The target is a thioesterase putative domain-containing protein from Oceanospirillales.

Target sequence: MLRAMEVDYRLYDGKQLQLTCPLSPNINDKGTFFGGSMSALTTICGWTMTSLKALEAGVNCDAVIAEQNLQFLTPARSELTAICECTTPETFTSCLQAGRRARLDLTVSLHSDGECVANFSGRYVAIPT

Starting nanobody: QVQLVESGGGLVQAGGSLRLSCAASGNVNNRLITGWYRQTPGSQRELVATIVELRGLEAGNTNYVDSVKGRFTISGDNAKNTVYLQMSSLKPEDTAVYYCNLNLMNMGGMKVYDYWGQGTQVTVSS

Predicted starting complex, target first:
Amino acid sequence: MLRAMEVDYRLYDGKQLQLTCPLSPNINDKGTFFGGSMSALTTICGWTMTSLKALEAGVNCDAVIAEQNLQFLTPARSELTAICECTTPETFTSCLQAGRRARLDLTVSLHSDGECVANFSGRYVAIPT
Amino acid sequence: QVQLVESGGGLVQAGGSLRLSCAASGNVNNRLITGWYRQTPGSQRELVATIVELRGLEAGNTNYVDSVKGRFTISGDNAKNTVYLQMSSLKPEDTAVYYCNLNLMNMGGMKVYDYWGQGTQVTVSS
């Protein structure tokens, strides 16, 4: 499923992560972005950020999502960009380095043609392996 | 399967420099995060530096522990599947076995695969 979506990286600078997802393989019968693909993209963006922050803290983890909310704002008719910003909380790093699970609450916005088309929030848990 | 080979360790006088290399072989089409770790006898392995190199992006995001900031530089050469740690102003406290760690992130499976090298000894004499 996710390979067929053609998700790719656009940016990561240690605070902001951007992923892109093209319309063509994710188009519905109305010519807009399929809502299931929008949901998957936001979930993956948060998962990727959580995994990056855990690895940058020097801890190999499994990351899981515990809670999420997605609000669709307007139909998308072109490539999506998912944007997530996160300054790593000190407690996230200290918990992981102590061998404990760490929570990371993230928001992700989806953009198409410069317009925000969806807002996502998710609670992720990094579990040291 | 991915294999990592560290090289460039050795004996150096305090104040000197060394460059460590971590060459990856196998199916590493797009490396994601490479880290250098070090370990002294009787201590746990500690993080030294990381570089995040994402497919399609030229600049890598780097992080360092405070004890090496300004002295060590991590960099990558994607054409050679190699990551470097340039160590300058070396201190006896930097004496350790240095390990390379590579993490491959599979977004489709939401899975991270990690690989470790065998380590290279760095000894800094006073």

All structures and binding outcomes here came from computation, and none was measured.

The first variant, L54F+K111M, ranked far worse than the starting nanobody. In CDR2, L54 had rested against the target's Y9 and Y12. Phenylalanine kept only Y9, and the binder's nearby L57 lost touch with the target's R10 and L11. In CDR3, uncharged methionine gave up K111's salt bridge to the target's D62 and merely grazed its W47. Either mutation could have caused the drop.

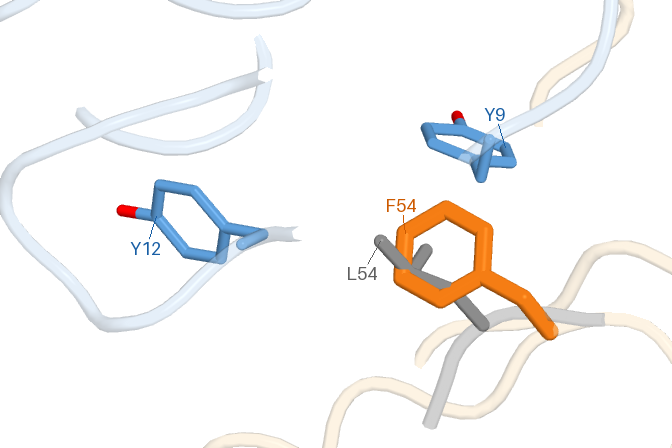
L54F beside the target's Y9 and Y12, with the old side chain gray, the new one orange and target residues blue. Only one of the repeated predictions is pictured each time, with dashes for its possible hydrogen bonds; the text counts only contacts that most of the models share.

G108L, in CDR3, was predicted to impair binding. Glycine had only brushed the target's L2, whereas leucine packed against L2, R3 and V7. The added contact doesn't explain the loss, but the loop may have needed glycine's backbone freedom.

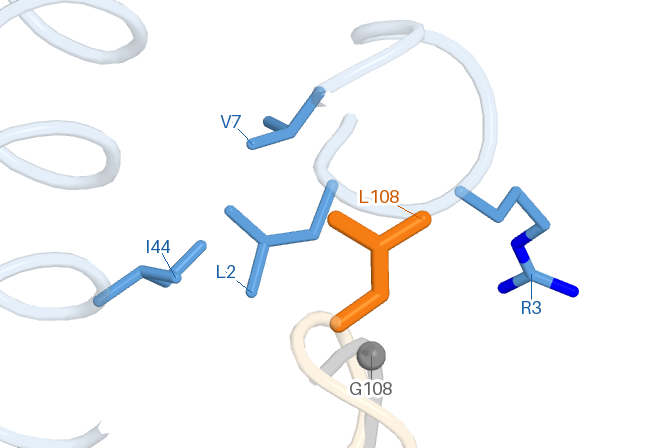
G108L with the target's L2, R3, V7 and I44.

I33L, in CDR1, also ranked worse. Isoleucine had lain against L52 and L55 on a target helix, and leucine reached only L55. The two side chains are equally large and similarly hydrophobic, so shape probably made the difference.

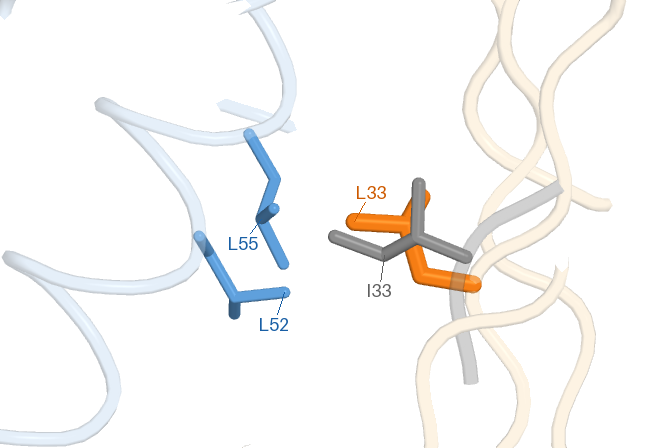
I33L with the target's L52 and L55.

N103R brought a large predicted loss. This CDR3 position packed against the target's L55 before and after, and the binder's R31 even gained a salt bridge to the target's D8. The contacts gave no clear cause, though a long, charged side chain may fit poorly beside that leucine.

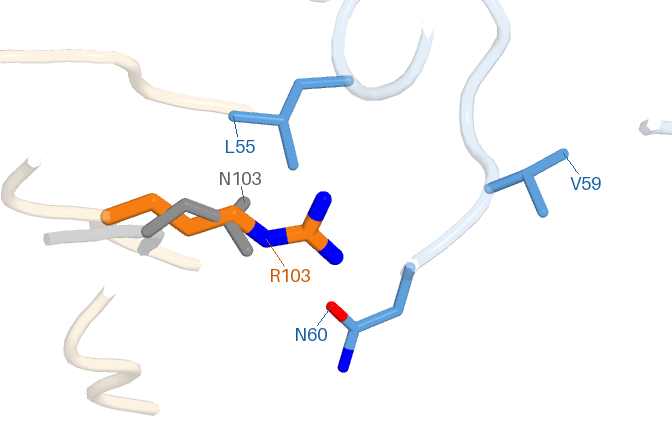
N103R with the target's L55, V59 and N60.

N103M+V112L ranked far worse too. In the starting design, these CDR3 residues had touched the target's L55 and W47, respectively. With both enlarged, the nanobody could not be placed reliably on the target, so the new contacts and each mutation's share of the loss remained unknown.

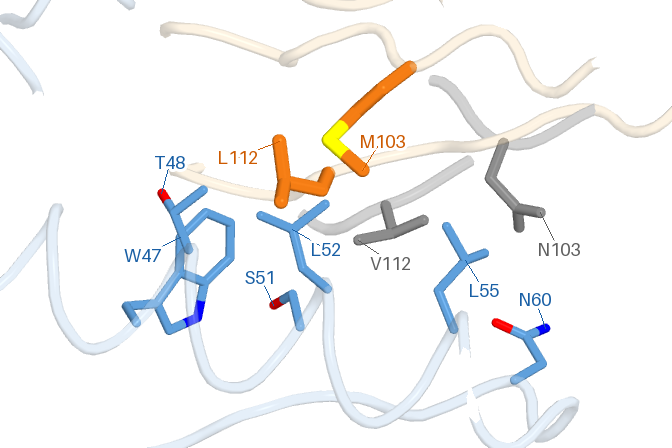
N103M+V112L with the target's W47, T48, S51, L52, L55 and N60.

R55P, in CDR2, was predicted to improve binding and became the best design so far. It traded arginine's salt bridge with the target's D8 for proline packing against the target's Y9. The binder's L32 also picked up the target's L52, while I33 and M105 let go of it. Proline sits well against aromatic rings and stiffens a loop, which may have been worth more than the charge pair.

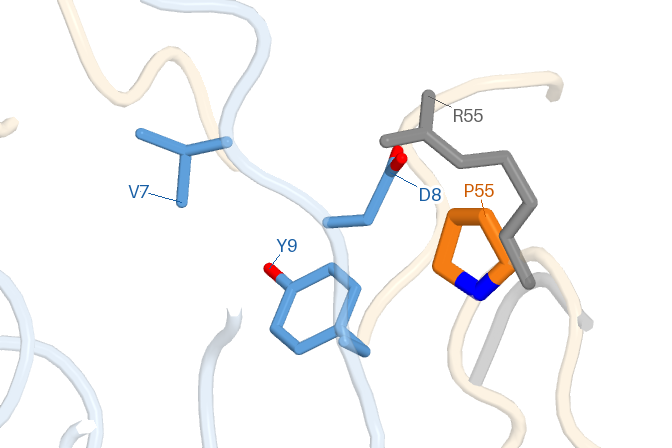
R55P with the target's V7, D8 and Y9.

I33M+D114S, added to R55P, gave a further predicted gain, and all three mutations were carried forward. In the R55P design, I33 had touched the target's L55 and E56. The longer, more flexible methionine kept both and recovered L52. In CDR3, serine preserved aspartate's hydrogen bond to the target's N60 with less packing and no charge. The binder's N103 also formed a hydrogen bond to N60, while L54 slipped off the target's Y12. Better coverage of the helix and of N60 could both have helped.

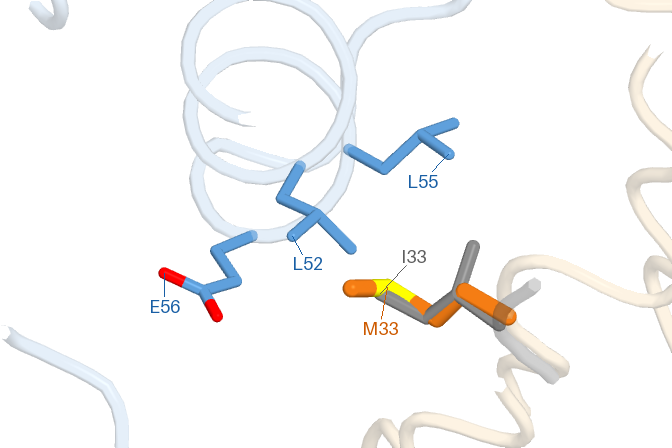
I33M with the target's L52, L55 and E56.

P55E+S114Y ranked far worse than the new best design so far. Glutamate scarcely reached the target's Y9, where proline had packed, and put a negative charge near its D8. Tyrosine leaned on the target's N60 but lost serine's hydrogen bond. The binder's M105 gained the target's T48, but M33 lost L52 and M110 lost a backbone hydrogen bond with W47. Both mutations undid a contact, so neither could be singled out.

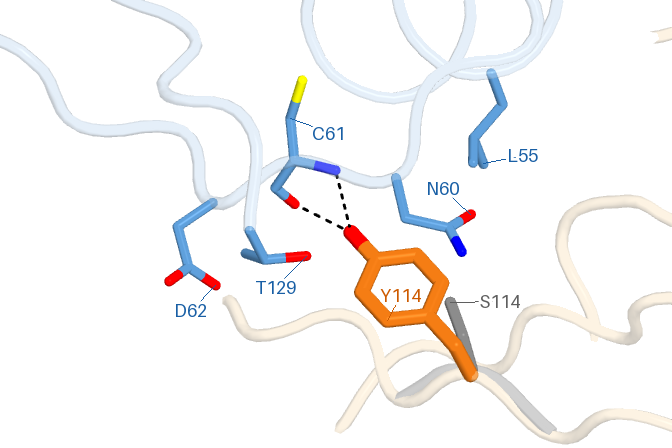
S114Y with the target's L55, N60, C61, D62 and T129.

L54I left predicted binding about the same and was not kept. Isoleucine packed against the target's Y9 as leucine had, although the binder's P55 lost contact with that ring. The position seemed to accept either aliphatic shape.

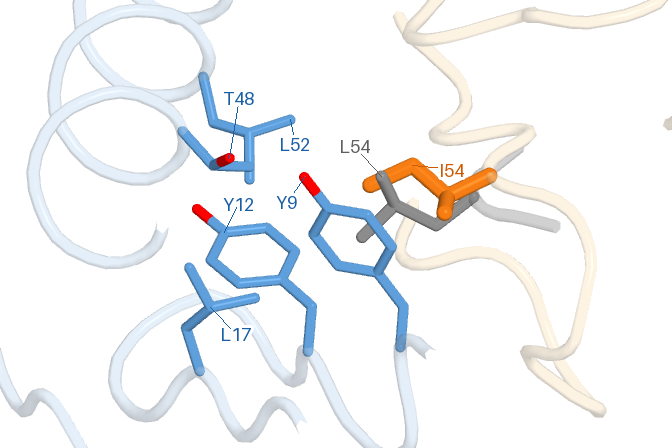
L54I with the target's Y9, Y12, L17, T48 and L52.

L57I ranked about level with the best design so far, which stayed in place. Leucine in this CDR2 position had lain along R10 and L11 of a target strand. Isoleucine held both and added Y9, without an evident benefit.

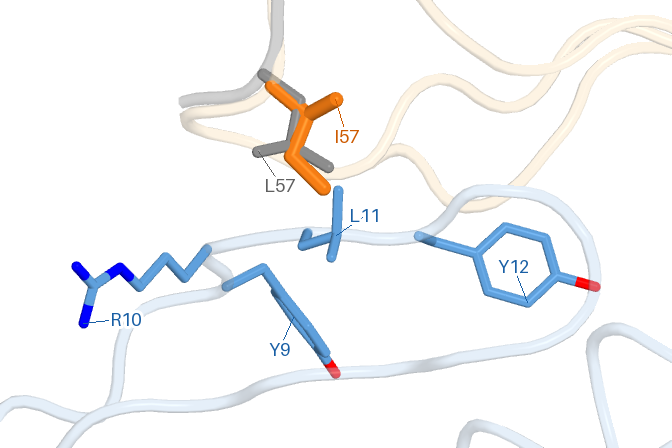
L57I with the target's Y9, R10, L11 and Y12.

L57I+M110L likewise produced no real predicted change and was set aside. I57 again spanned the target's Y9, R10 and L11. In CDR3, the shorter leucine lost methionine's contact with the target's I44 but retained the packing and backbone hydrogen bond with W47.

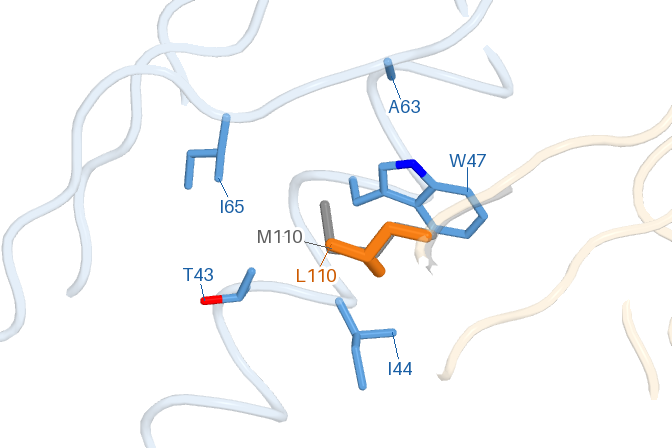
M110L with the target's T43, I44, W47, A63 and I65.

N101E+N106D, both in CDR3, was predicted to impair binding. N101 had hardly touched the target's N60, and glutamate reached it with a hydrogen bond. Position 106 stayed at the fringe of the target's W47. Meanwhile, the binder's framework residue Y37 lost its hydrogen bond to the backbone of the target's G58. That loss, or the cost of bringing acidic groups to the interface without salt bridges, may have outweighed the new bond.

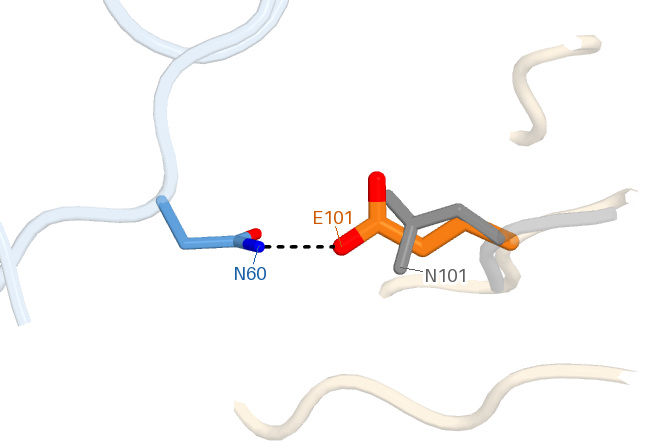
N101E with the target's N60.

L32V+N103R ranked far worse. In CDR1, L32 had packed against the target's L52 and L55, and the smaller valine only skimmed them and Y9. Arginine kept asparagine's contacts with L55 and N60. The binder's V52, L54 and M105 gained packing, but M33 lost the target's L52, and Y37 came away from its G58 altogether. N103R alone had already caused a large predicted loss in the starting design, so valine's contribution was unclear.

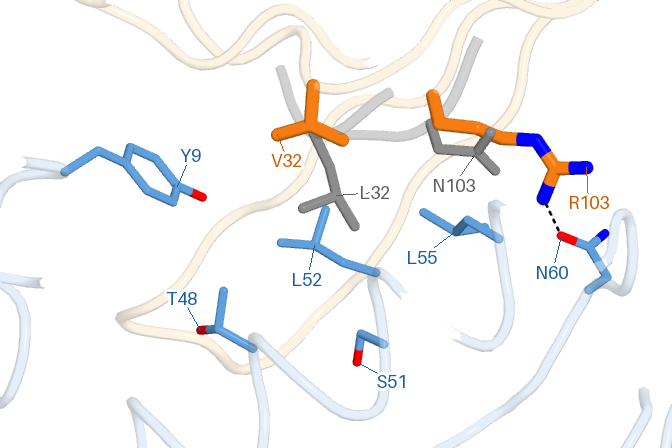
L32V+N103R with the target's Y9, T48, S51, L52, L55 and N60.

M110L on its own made little difference to the ranking and was not adopted. Leucine again gave up the target's I44 while holding on to W47, which suggested that this position's contact with I44 was dispensable.

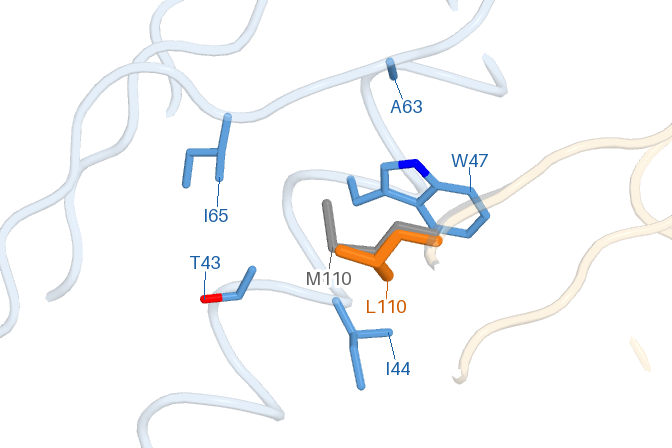
M110L with the target's T43, I44, W47, A63 and I65.

L54Q+N101Y led to a large predicted loss. The nanobody settled into a different pose, with polar glutamine against the target's D8 instead of Y9. Tyrosine packed against the target's L55, whereas asparagine had sat at the edge of N60. Removing a hydrophobic contact or adding a bulky ring could each have shifted the binder.

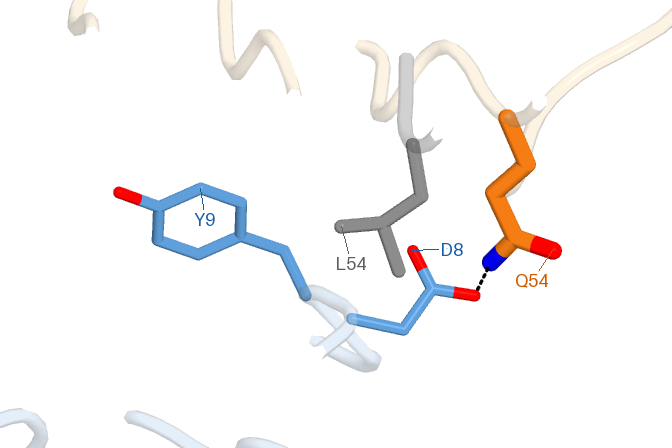
L54Q with the target's D8 and Y9, the old binder overlaid on the new pose.

The best design overall was I33M+R55P+D114S, which ranked far better than the start and had a confidently predicted interface.

Final nanobody: QVQLVESGGGLVQAGGSLRLSCAASGNVNNRLMTGWYRQTPGSQRELVATIVELPGLEAGNTNYVDSVKGRFTISGDNAKNTVYLQMSSLKPEDTAVYYCNLNLMNMGGMKVYSYWGQGTQVTVSS

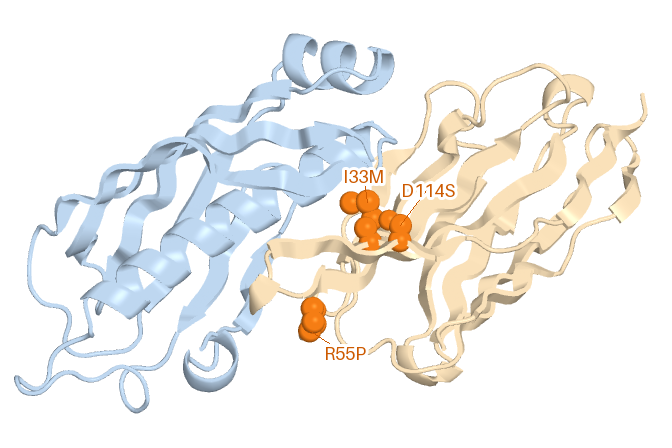
The final complex, with the target pale blue, the binder pale orange and the side chains that differ from the start as orange spheres.

The predictions favored hydrophobic cover over the target's helical L52 and L55, supplied by the binder's L32 and M33. Along the target's Y9 to Y12, they favored proline at binder position 55 and leucine or isoleucine at 54 and 57. The target's W47 was covered by the binder's M105, V112 and either methionine or leucine at 110.

On the polar side, the favored design used small, neutral N103 and S114 to hydrogen-bond with the target's N60. It also kept K111 paired with the target's D62 and Y37 bonded to the backbone of its G58, though no variant isolated the value of these bonds.

The predictions argued against leucine at binder positions 33 and 108 and arginine at 103. Aromatic or polar residues at 54, tyrosine at 101 or 114, and added acidic residues also looked unfavorable, but were tried only in pairs. Extra contacts alone did not reliably improve predicted binding.